Side chains at the interface of a minibinder and a DUF4272 protein

The binder covers a mostly helical surface of its target, where aromatic and aliphatic side chains lie among charged ones and adjoining loops expose their backbone. The target is a DUF4272 domain-containing protein from Thermoactinomycetaceae, and the 63-residue minibinder meets it with two helices and neighbouring loops. All structures and outcomes here are predictions, and none rests on a binding measurement.

Target sequence: MISDVMLERKQRSEAKLKANGVPVHPRLVYEESESAFRFQTAQDVAKRAFALYNLLGVIFYEKPEEIVDWVKNEGLWSTLSPKEREICEIPVSDLDEGEKVWKLRAMQSHRITWRTEALWALLWAMGEIEGLEWPTGQCDASWIGHIMPSLGDPTEPFIQNAQLRPVSEILDEADLVYRLMWAIQEEGEKIPEDIETFTVYERFVALEWLTHGLQWDELTE

Starting binder sequence: MKRKPAFTTEEFYRLLGIIFEEYVEENEDDDLDEDEAEEVREQLIDLAPNYKKLEAIFEFFYE

In silico complex, binder last:
Amino acid sequence: MISDVMLERKQRSEAKLKANGVPVHPRLVYEESESAFRFQTAQDVAKRAFALYNLLGVIFYEKPEEIVDWVKNEGLWSTLSPKEREICEIPVSDLDEGEKVWKLRAMQSHRITWRTEALWALLWAMGEIEGLEWPTGQCDASWIGHIMPSLGDPTEPFIQNAQLRPVSEILDEADLVYRLMWAIQEEGEKIPEDIETFTVYERFVALEWLTHGLQWDELTE
Amino acid sequence: MKRKPAFTTEEFYRLLGIIFEEYVEENEDDDLDEDEAEEVREQLIDLAPNYKKLEAIFEFFYE
Repeated sequence: MISDVMLERKQRSEAKLKANGVPVHPRLVYEESESAFRFQTAQDVAKRAFALYNLLGVIFYEKPEEIVDWVKNEGLWSTLSPKEREICEIPVSDLDEGEKVWKLRAMQSHRITWRTEALWALLWAMGEIEGLEWPTGQCDASWIGHIMPSLGDPTEPFIQNAQLRPVSEILDEADLVYRLMWAIQEEGEKIPEDIETFTVYERFVALEWLTHGLQWDELTE
Repeated sequence: MKRKPAFTTEEFYRLLGIIFEEYVEENEDDDLDEDEAEEVREQLIDLAPNYKKLEAIFEFFYE
């Protein structure tokens, strides 16, 4: 039942896992054919990248009101997931210590600072990043600001001009990451210690959202 | 945009310590599950360096 294209993709992913000492499940099928996938549009990927970028800004800055205003003024508030909108409504300025602890608990429970890696994967899928390295570390976060619109600037060019990499390239990476996630979840003690499992997880979330027509909160806690 | 981070590095680590201490207290009577404690510790450790890298994303070049 697995198509030739998906079988060849599976074999390439398995070869890469084996070459790097990651356990392989030889009977694990990702999807049987490329017709199983439901891609988000390039424009929706750009909107998702913008949402993640602004979420990171909201949690980073003492007074994120200008960021929230920017998102609303650009008509993009609805592109944030329900959970992300809740985070954007947490007051962060003039907080007492107990309120700061509560903010950190929210960030920790959702691993929100790791969303940088999901954003990186989406920017890669848009062709803005040349490649996704073997996941032994974190992305070069300094490059992200060179890609994203500056605070207060129009977002329309970023969204309207968005393109996606060829479907085959995206699915190659999605298949690999799917098998990496299986190995992490089911054979965790056998995973090389230098694998950064949060990077793999964030890539998995981004690529599954991109390829399966899902809503963001279905994939994240 | 030239704004202050919500937390200084020193403040961030100290507040994460409070979160871990509260977790330990909540599980004291049930014998702390070693896997659960290690997961909380890993999340706190990984949250700190990732928070610091957000500065690189939001420097002057994004204004």

What does Pro49Arg do in the binder's second helix, where the proline has no lasting contact with the target?

Result: The mutant ranks better than the starting design, and Arg49 is carried forward. The arginine only grazes target Gln138, but binder Asn50 gains a hydrogen bond to target Thr113, and the binder's C-terminal loop gains packing on target His146 and Ile67. Some contacts along the second helix are lost. Proline lacks the backbone NH that helices use for hydrogen bonding, so its removal may matter more than the new charge.

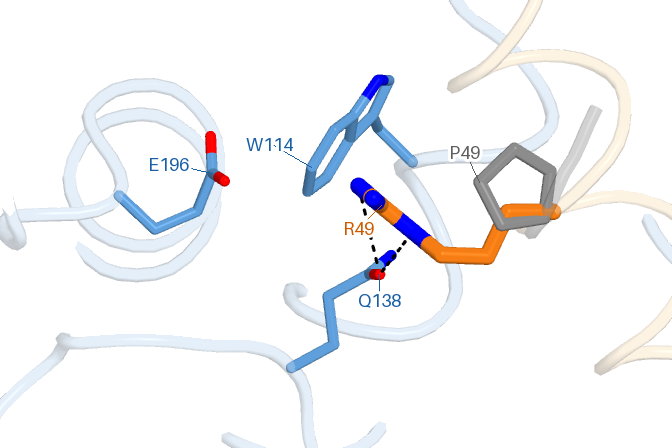
Pro49Arg beside target Trp114, Gln138 and Glu196, with the old side chain gray, the new one orange and target residues blue. These views use one predicted model apiece and draw its polar contacts as dashes; only those that persist from model to model count as bonds in the text.

How does the binder respond to Pro5His together with Glu22Gln? Pro5, in its N-terminal loop, rests on target Phe60, and Glu22, in its first helix, forms a salt bridge with target Arg105.

Result: This pair ranks worse than the best design so far and is dropped. His5 only brushes the target, and Gln22 holds Arg105 by a hydrogen bond in place of the charge pair. Binder Arg3 also loses its salt bridge, and binder Tyr51 its hydrogen bond. Either poorer loop packing or the missing charge could be responsible.

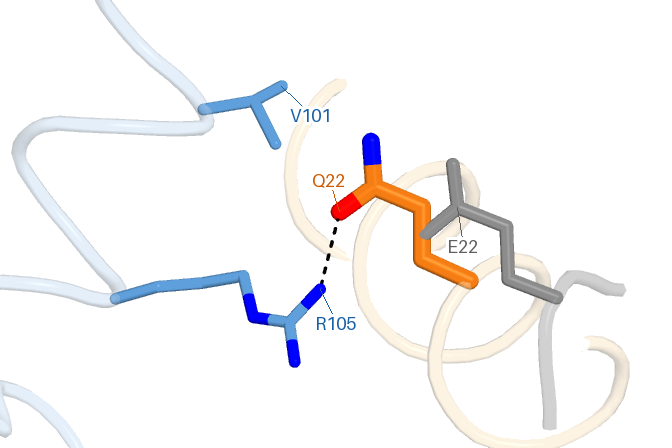
Glu22Gln with target Val101 and Arg105.

What comes of combining Ile57Met and Glu63Asn? Ile57, in the second helix, sits among target Tyr53, Thr116, Ala141 and Ile144, while Glu63 ends the binder chain without a steady partner.

Result: The combination ranks better, and both substitutions stay. Met57 keeps the isoleucine's contacts and also reaches target Leu56, while Asn63 lightly touches target Ser150. A longer, flexible side chain plausibly fills this largely nonpolar pocket more fully, though neither substitution is tested alone.

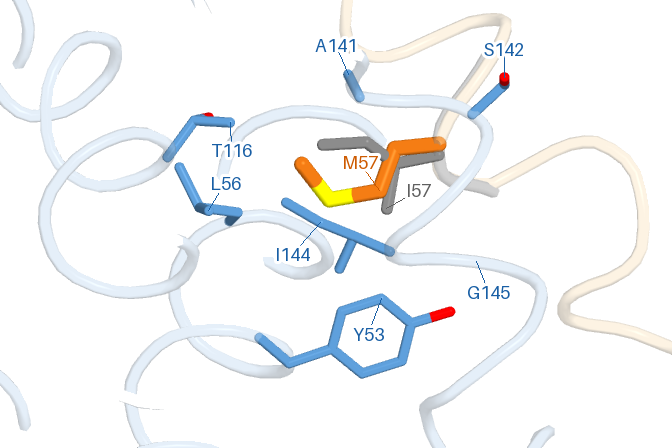
Ile57Met among target Tyr53, Leu56, Thr116, Ala141 and Ile144.

In the binder's C-terminal loop, Phe60 lies against target His146 and hydrogen bonds through its backbone to target Ser150. What is the effect of Phe60Leu?

Result: The ranking is about the same, and the binder keeps Phe60. Leucine preserves both interactions, which suggests that they do not require an aromatic ring.

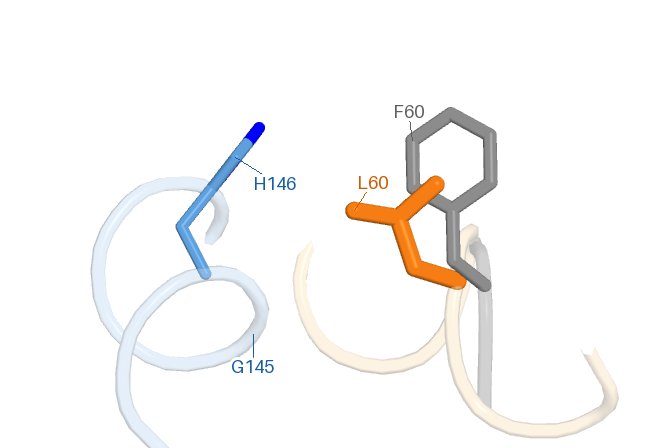
Binder Phe60Leu next to target Gly145 and His146.

What happens with Tyr51Ile in the second helix, where the tyrosine packs against target Phe60 and Met107 and hydrogen bonds to the backbone of that phenylalanine?

Result: This mutant ranks far worse and is set aside. Ile51 makes only glancing contact with target Phe60, Met107 and Thr113, and the hydrogen bond is gone. Isoleucine is probably too short to fill the ring's place, and it has no hydroxyl to offer the target backbone.

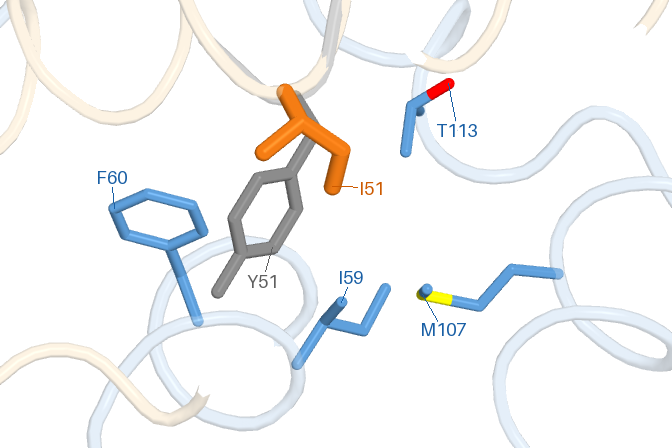
Tyr51Ile with target Ile59, Phe60, Met107 and Thr113.

Binder Ala6, in the N-terminal loop, shares a backbone hydrogen bond with target Phe60. How does Ala6Ser fare?

Result: It ranks worse, so alanine remains. Ser6 keeps the backbone pairing and adds hydrogen bonds to target Lys100, Lys103 and the target backbone from Ile59 to Tyr61, while binder Phe60 loses its bond to target Ser150. These contacts do not readily explain the outcome. One possibility is that the new bonds fail to repay the cost of taking a hydroxyl out of water.

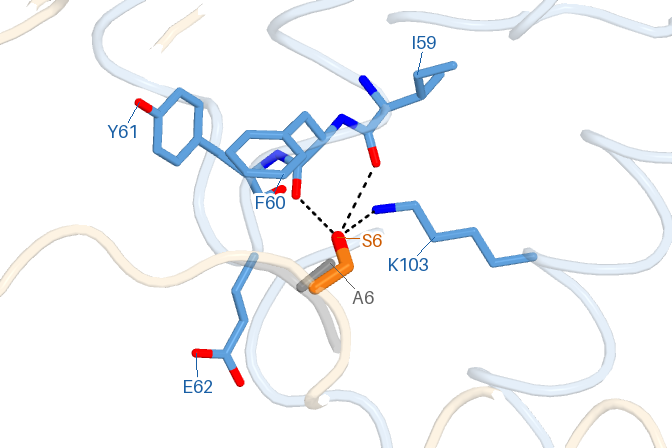
Ala6Ser near target Ile59, Phe60, Tyr61, Glu62 and Lys103.

What does Phe61Asn change in the C-terminal loop? The binder's ring touches target Tyr53, Tyr61, Ile67, Trp70, Ser150 and Leu151, and its backbone pairs with that of Leu151.

Result: The mutant ranks about level with the best design so far and is not adopted. Asn61 retains the backbone pairing and hydrogen bonds to target Tyr53 and Ser150 and to the backbone of target Gly145 and Met148. Binder Tyr62 also picks up target Tyr53 and Asn54. These gains may offset the lost ring packing.

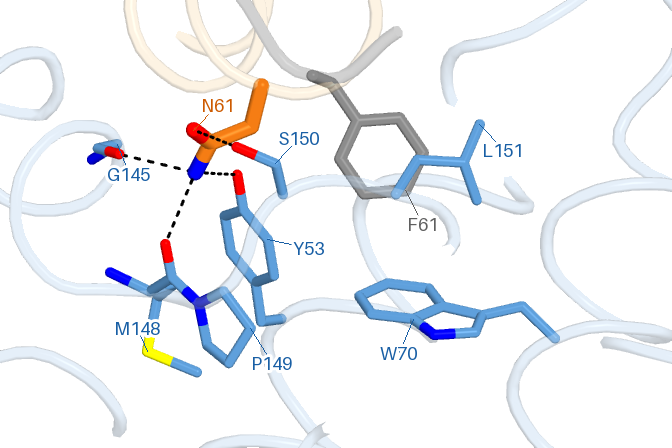
Phe61Asn among target Tyr53, Trp70, Gly145, Met148, Ser150 and Leu151.

Phe12, in the binder's first helix, leans on target Leu104. Where does Phe12Leu leave the design?

Result: With leucine it ranks better, and this becomes the best design so far. Leu12 still meets Leu104, now joined by binder Leu16. Hydrogen bonds also appear between the binder's Ala6 backbone and target Lys100, and between binder Arg49 and target Gln138. The smaller side chain may let the helix settle more snugly on the target.

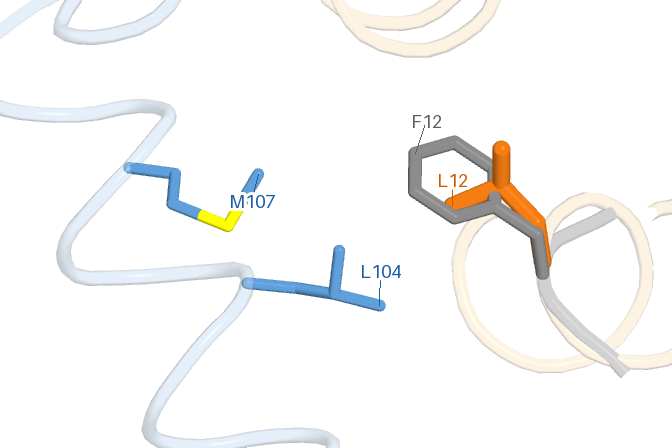
Phe12Leu beside target Leu104 and Met107.

What follows from Lys53Ala in the second helix, where the lysine now only skims target Gln138, Cys139 and Ala141?

Result: The ranking hardly moves, and Lys53 is retained. Ala53 makes faint contact with Ala141 alone. The long, charged side chain appears to contribute little to this interface.

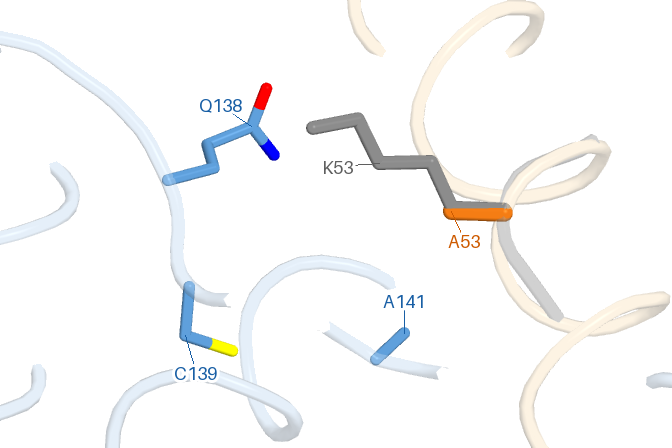
Lys53Ala with target Gln138, Cys139 and Ala141.

Binder Phe58, at the end of the second helix, nestles among target Tyr53, Leu56, Gly57, Phe60 and Tyr61, and its backbone hydrogen bonds to Tyr61. What does Phe58Leu do?

Result: Leucine ranks far worse and is not kept. It holds most of those contacts but no longer reaches Leu56. Binder Ala6, Asp46 and Arg49 also lose their links to target Lys100, Trp114 and Gln138, respectively. A flat ring probably fills this aromatic pocket in a way that a smaller, branched side chain cannot.

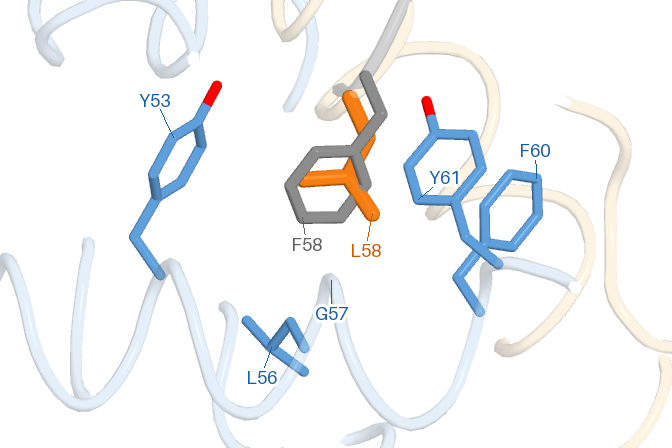
Phe58Leu among target Tyr53, Leu56, Gly57, Phe60 and Tyr61.

How do Asn50Val and Phe58Ile fare together? Asn50, in the second helix, touches target Thr113 and Trp114 and hydrogen bonds to target Gln138, while Phe58 occupies the pocket just described.

Result: The double mutant ranks far worse and is discarded. It cannot be placed reliably on the target, so its contacts are unknown. Losing the ring at binder position 58 is a plausible cause, given the leucine result, but valine also removes a polar side chain, and the two effects cannot be separated.

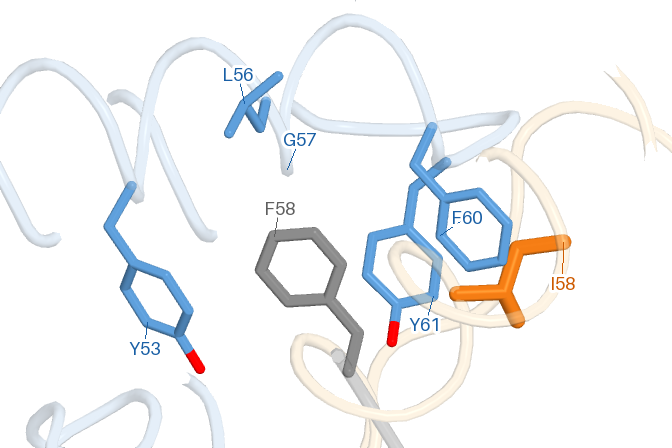
Phe58Ile, with the mutant laid onto the earlier design's pose, among target Tyr53, Leu56, Gly57, Phe60 and Tyr61.

What is the effect of Tyr62His in the C-terminal loop, where the binder's tyrosine rests against target Tyr61 and Leu151?

Result: The two designs rank about equally, and Tyr62 stays. His62 gives up Leu151 but still lies against Tyr61 and adds a hydrogen bond to it, which may be a roughly even exchange.

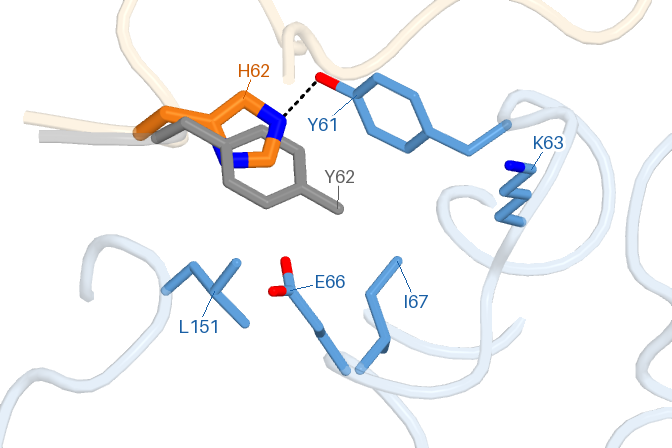
Tyr62His near target Tyr61, Lys63, Glu66, Ile67 and Leu151.

Binder Tyr51 still contacts target Phe60 and Met107 and bonds to the target backbone. How does Tyr51Val compare?

Result: It ranks far worse than the best design so far, which keeps its tyrosine. Like isoleucine, valine scarcely reaches target Phe60, Met107 and Thr113 and cannot make the hydrogen bond. Both mutants point to a need for the tyrosine's reach, although neither separates the role of the ring from that of the hydroxyl.

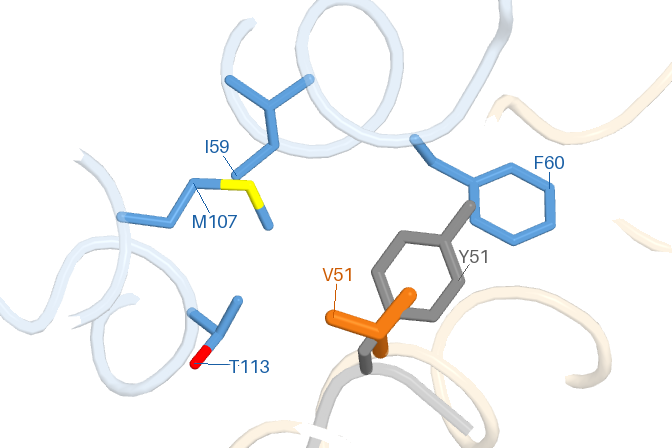
Tyr51Val with target Ile59, Phe60, Met107 and Thr113.

What happens with Phe58Trp, where the binder's phenylalanine is surrounded by target Tyr53, Leu56, Gly57, Phe60 and Tyr61?

Result: Tryptophan ranks worse, and Phe58 remains. Trp58 hydrogen bonds to the backbone of target Tyr53 and extends to target Asn54, Ile67, Trp70 and Leu151, but it loses target Leu56 and Phe60 and the bond to Tyr61. Binder Phe61 also parts from target Tyr53. The larger ring seems to sit differently in the pocket and disturb its neighbours.

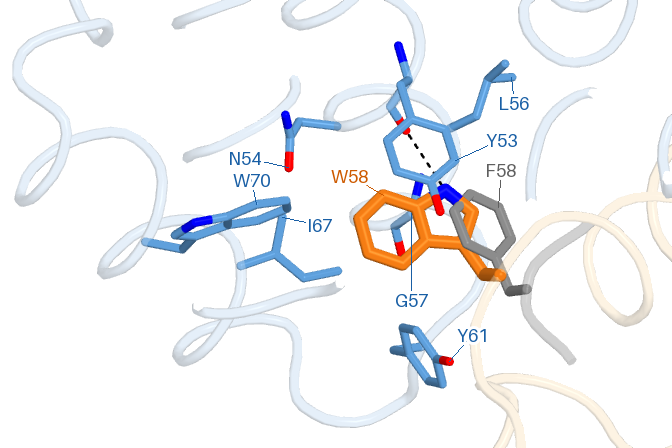
Phe58Trp among target Tyr53, Asn54, Leu56, Gly57, Tyr61, Ile67 and Trp70.

Arg3, in the binder's N-terminal loop, lies on target Tyr61 and forms a salt bridge with target Glu66. What does Arg3Glu do?

Result: The ranking is essentially unchanged, and Arg3 is kept. Glu3 loses the salt bridge and comes near the like charge of target Glu62, but it still touches Tyr61, and it now lies against target Lys63 and hydrogen bonds to its backbone. The loop may be adaptable enough to find partners for either charge.

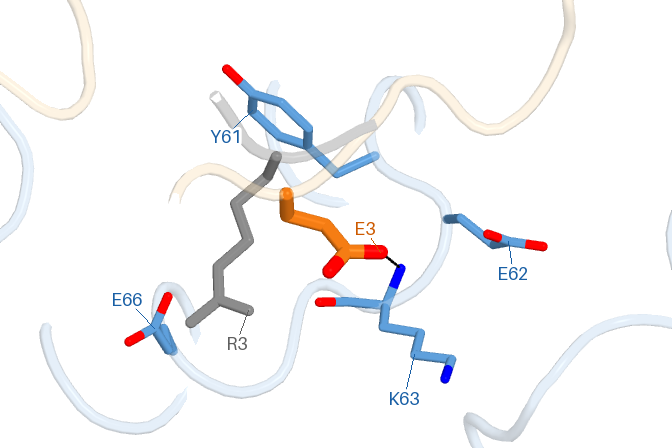
Arg3Glu beside target Tyr61, Glu62, Lys63 and Glu66.

The best design overall carries Phe12Leu, Pro49Arg, Ile57Met and Glu63Asn. It ranks far better than the starting design, and its interface is predicted with confidence.

Final binder sequence: MKRKPAFTTEELYRLLGIIFEEYVEENEDDDLDEDEAEEVREQLIDLARNYKKLEAMFEFFYN

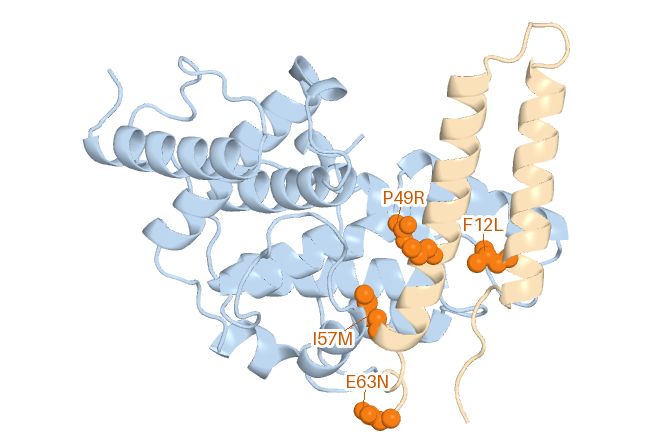
The whole final complex, with the target pale blue, the binder pale orange and the side chains that differ from the start as orange spheres.

What does this target want from a binder? The predictions most strongly favor two aromatic residues on the second helix, both against target Phe60. Binder position 51 calls for tyrosine, which combines packing with a hydrogen bond to the target backbone, and position 58 for phenylalanine, which reaches target Leu56.

Around them, the predictions favor leucine over phenylalanine at binder position 12, facing target Leu104, and arginine over proline at 49. Met57 and Asn63 are favored as a pair, with the methionine in a largely nonpolar pocket and the asparagine bonded to target Asp153 in the final model. Binder positions 3, 53, 60, 61 and 62 each tolerate the one alternative tried.

The predictions argue against branched aliphatic side chains at binder positions 51 and 58 and, less strongly, against tryptophan at 58, serine at 6, and Pro5His combined with Glu22Gln. They appear to reward a side chain that fits its site more than one that simply adds contacts.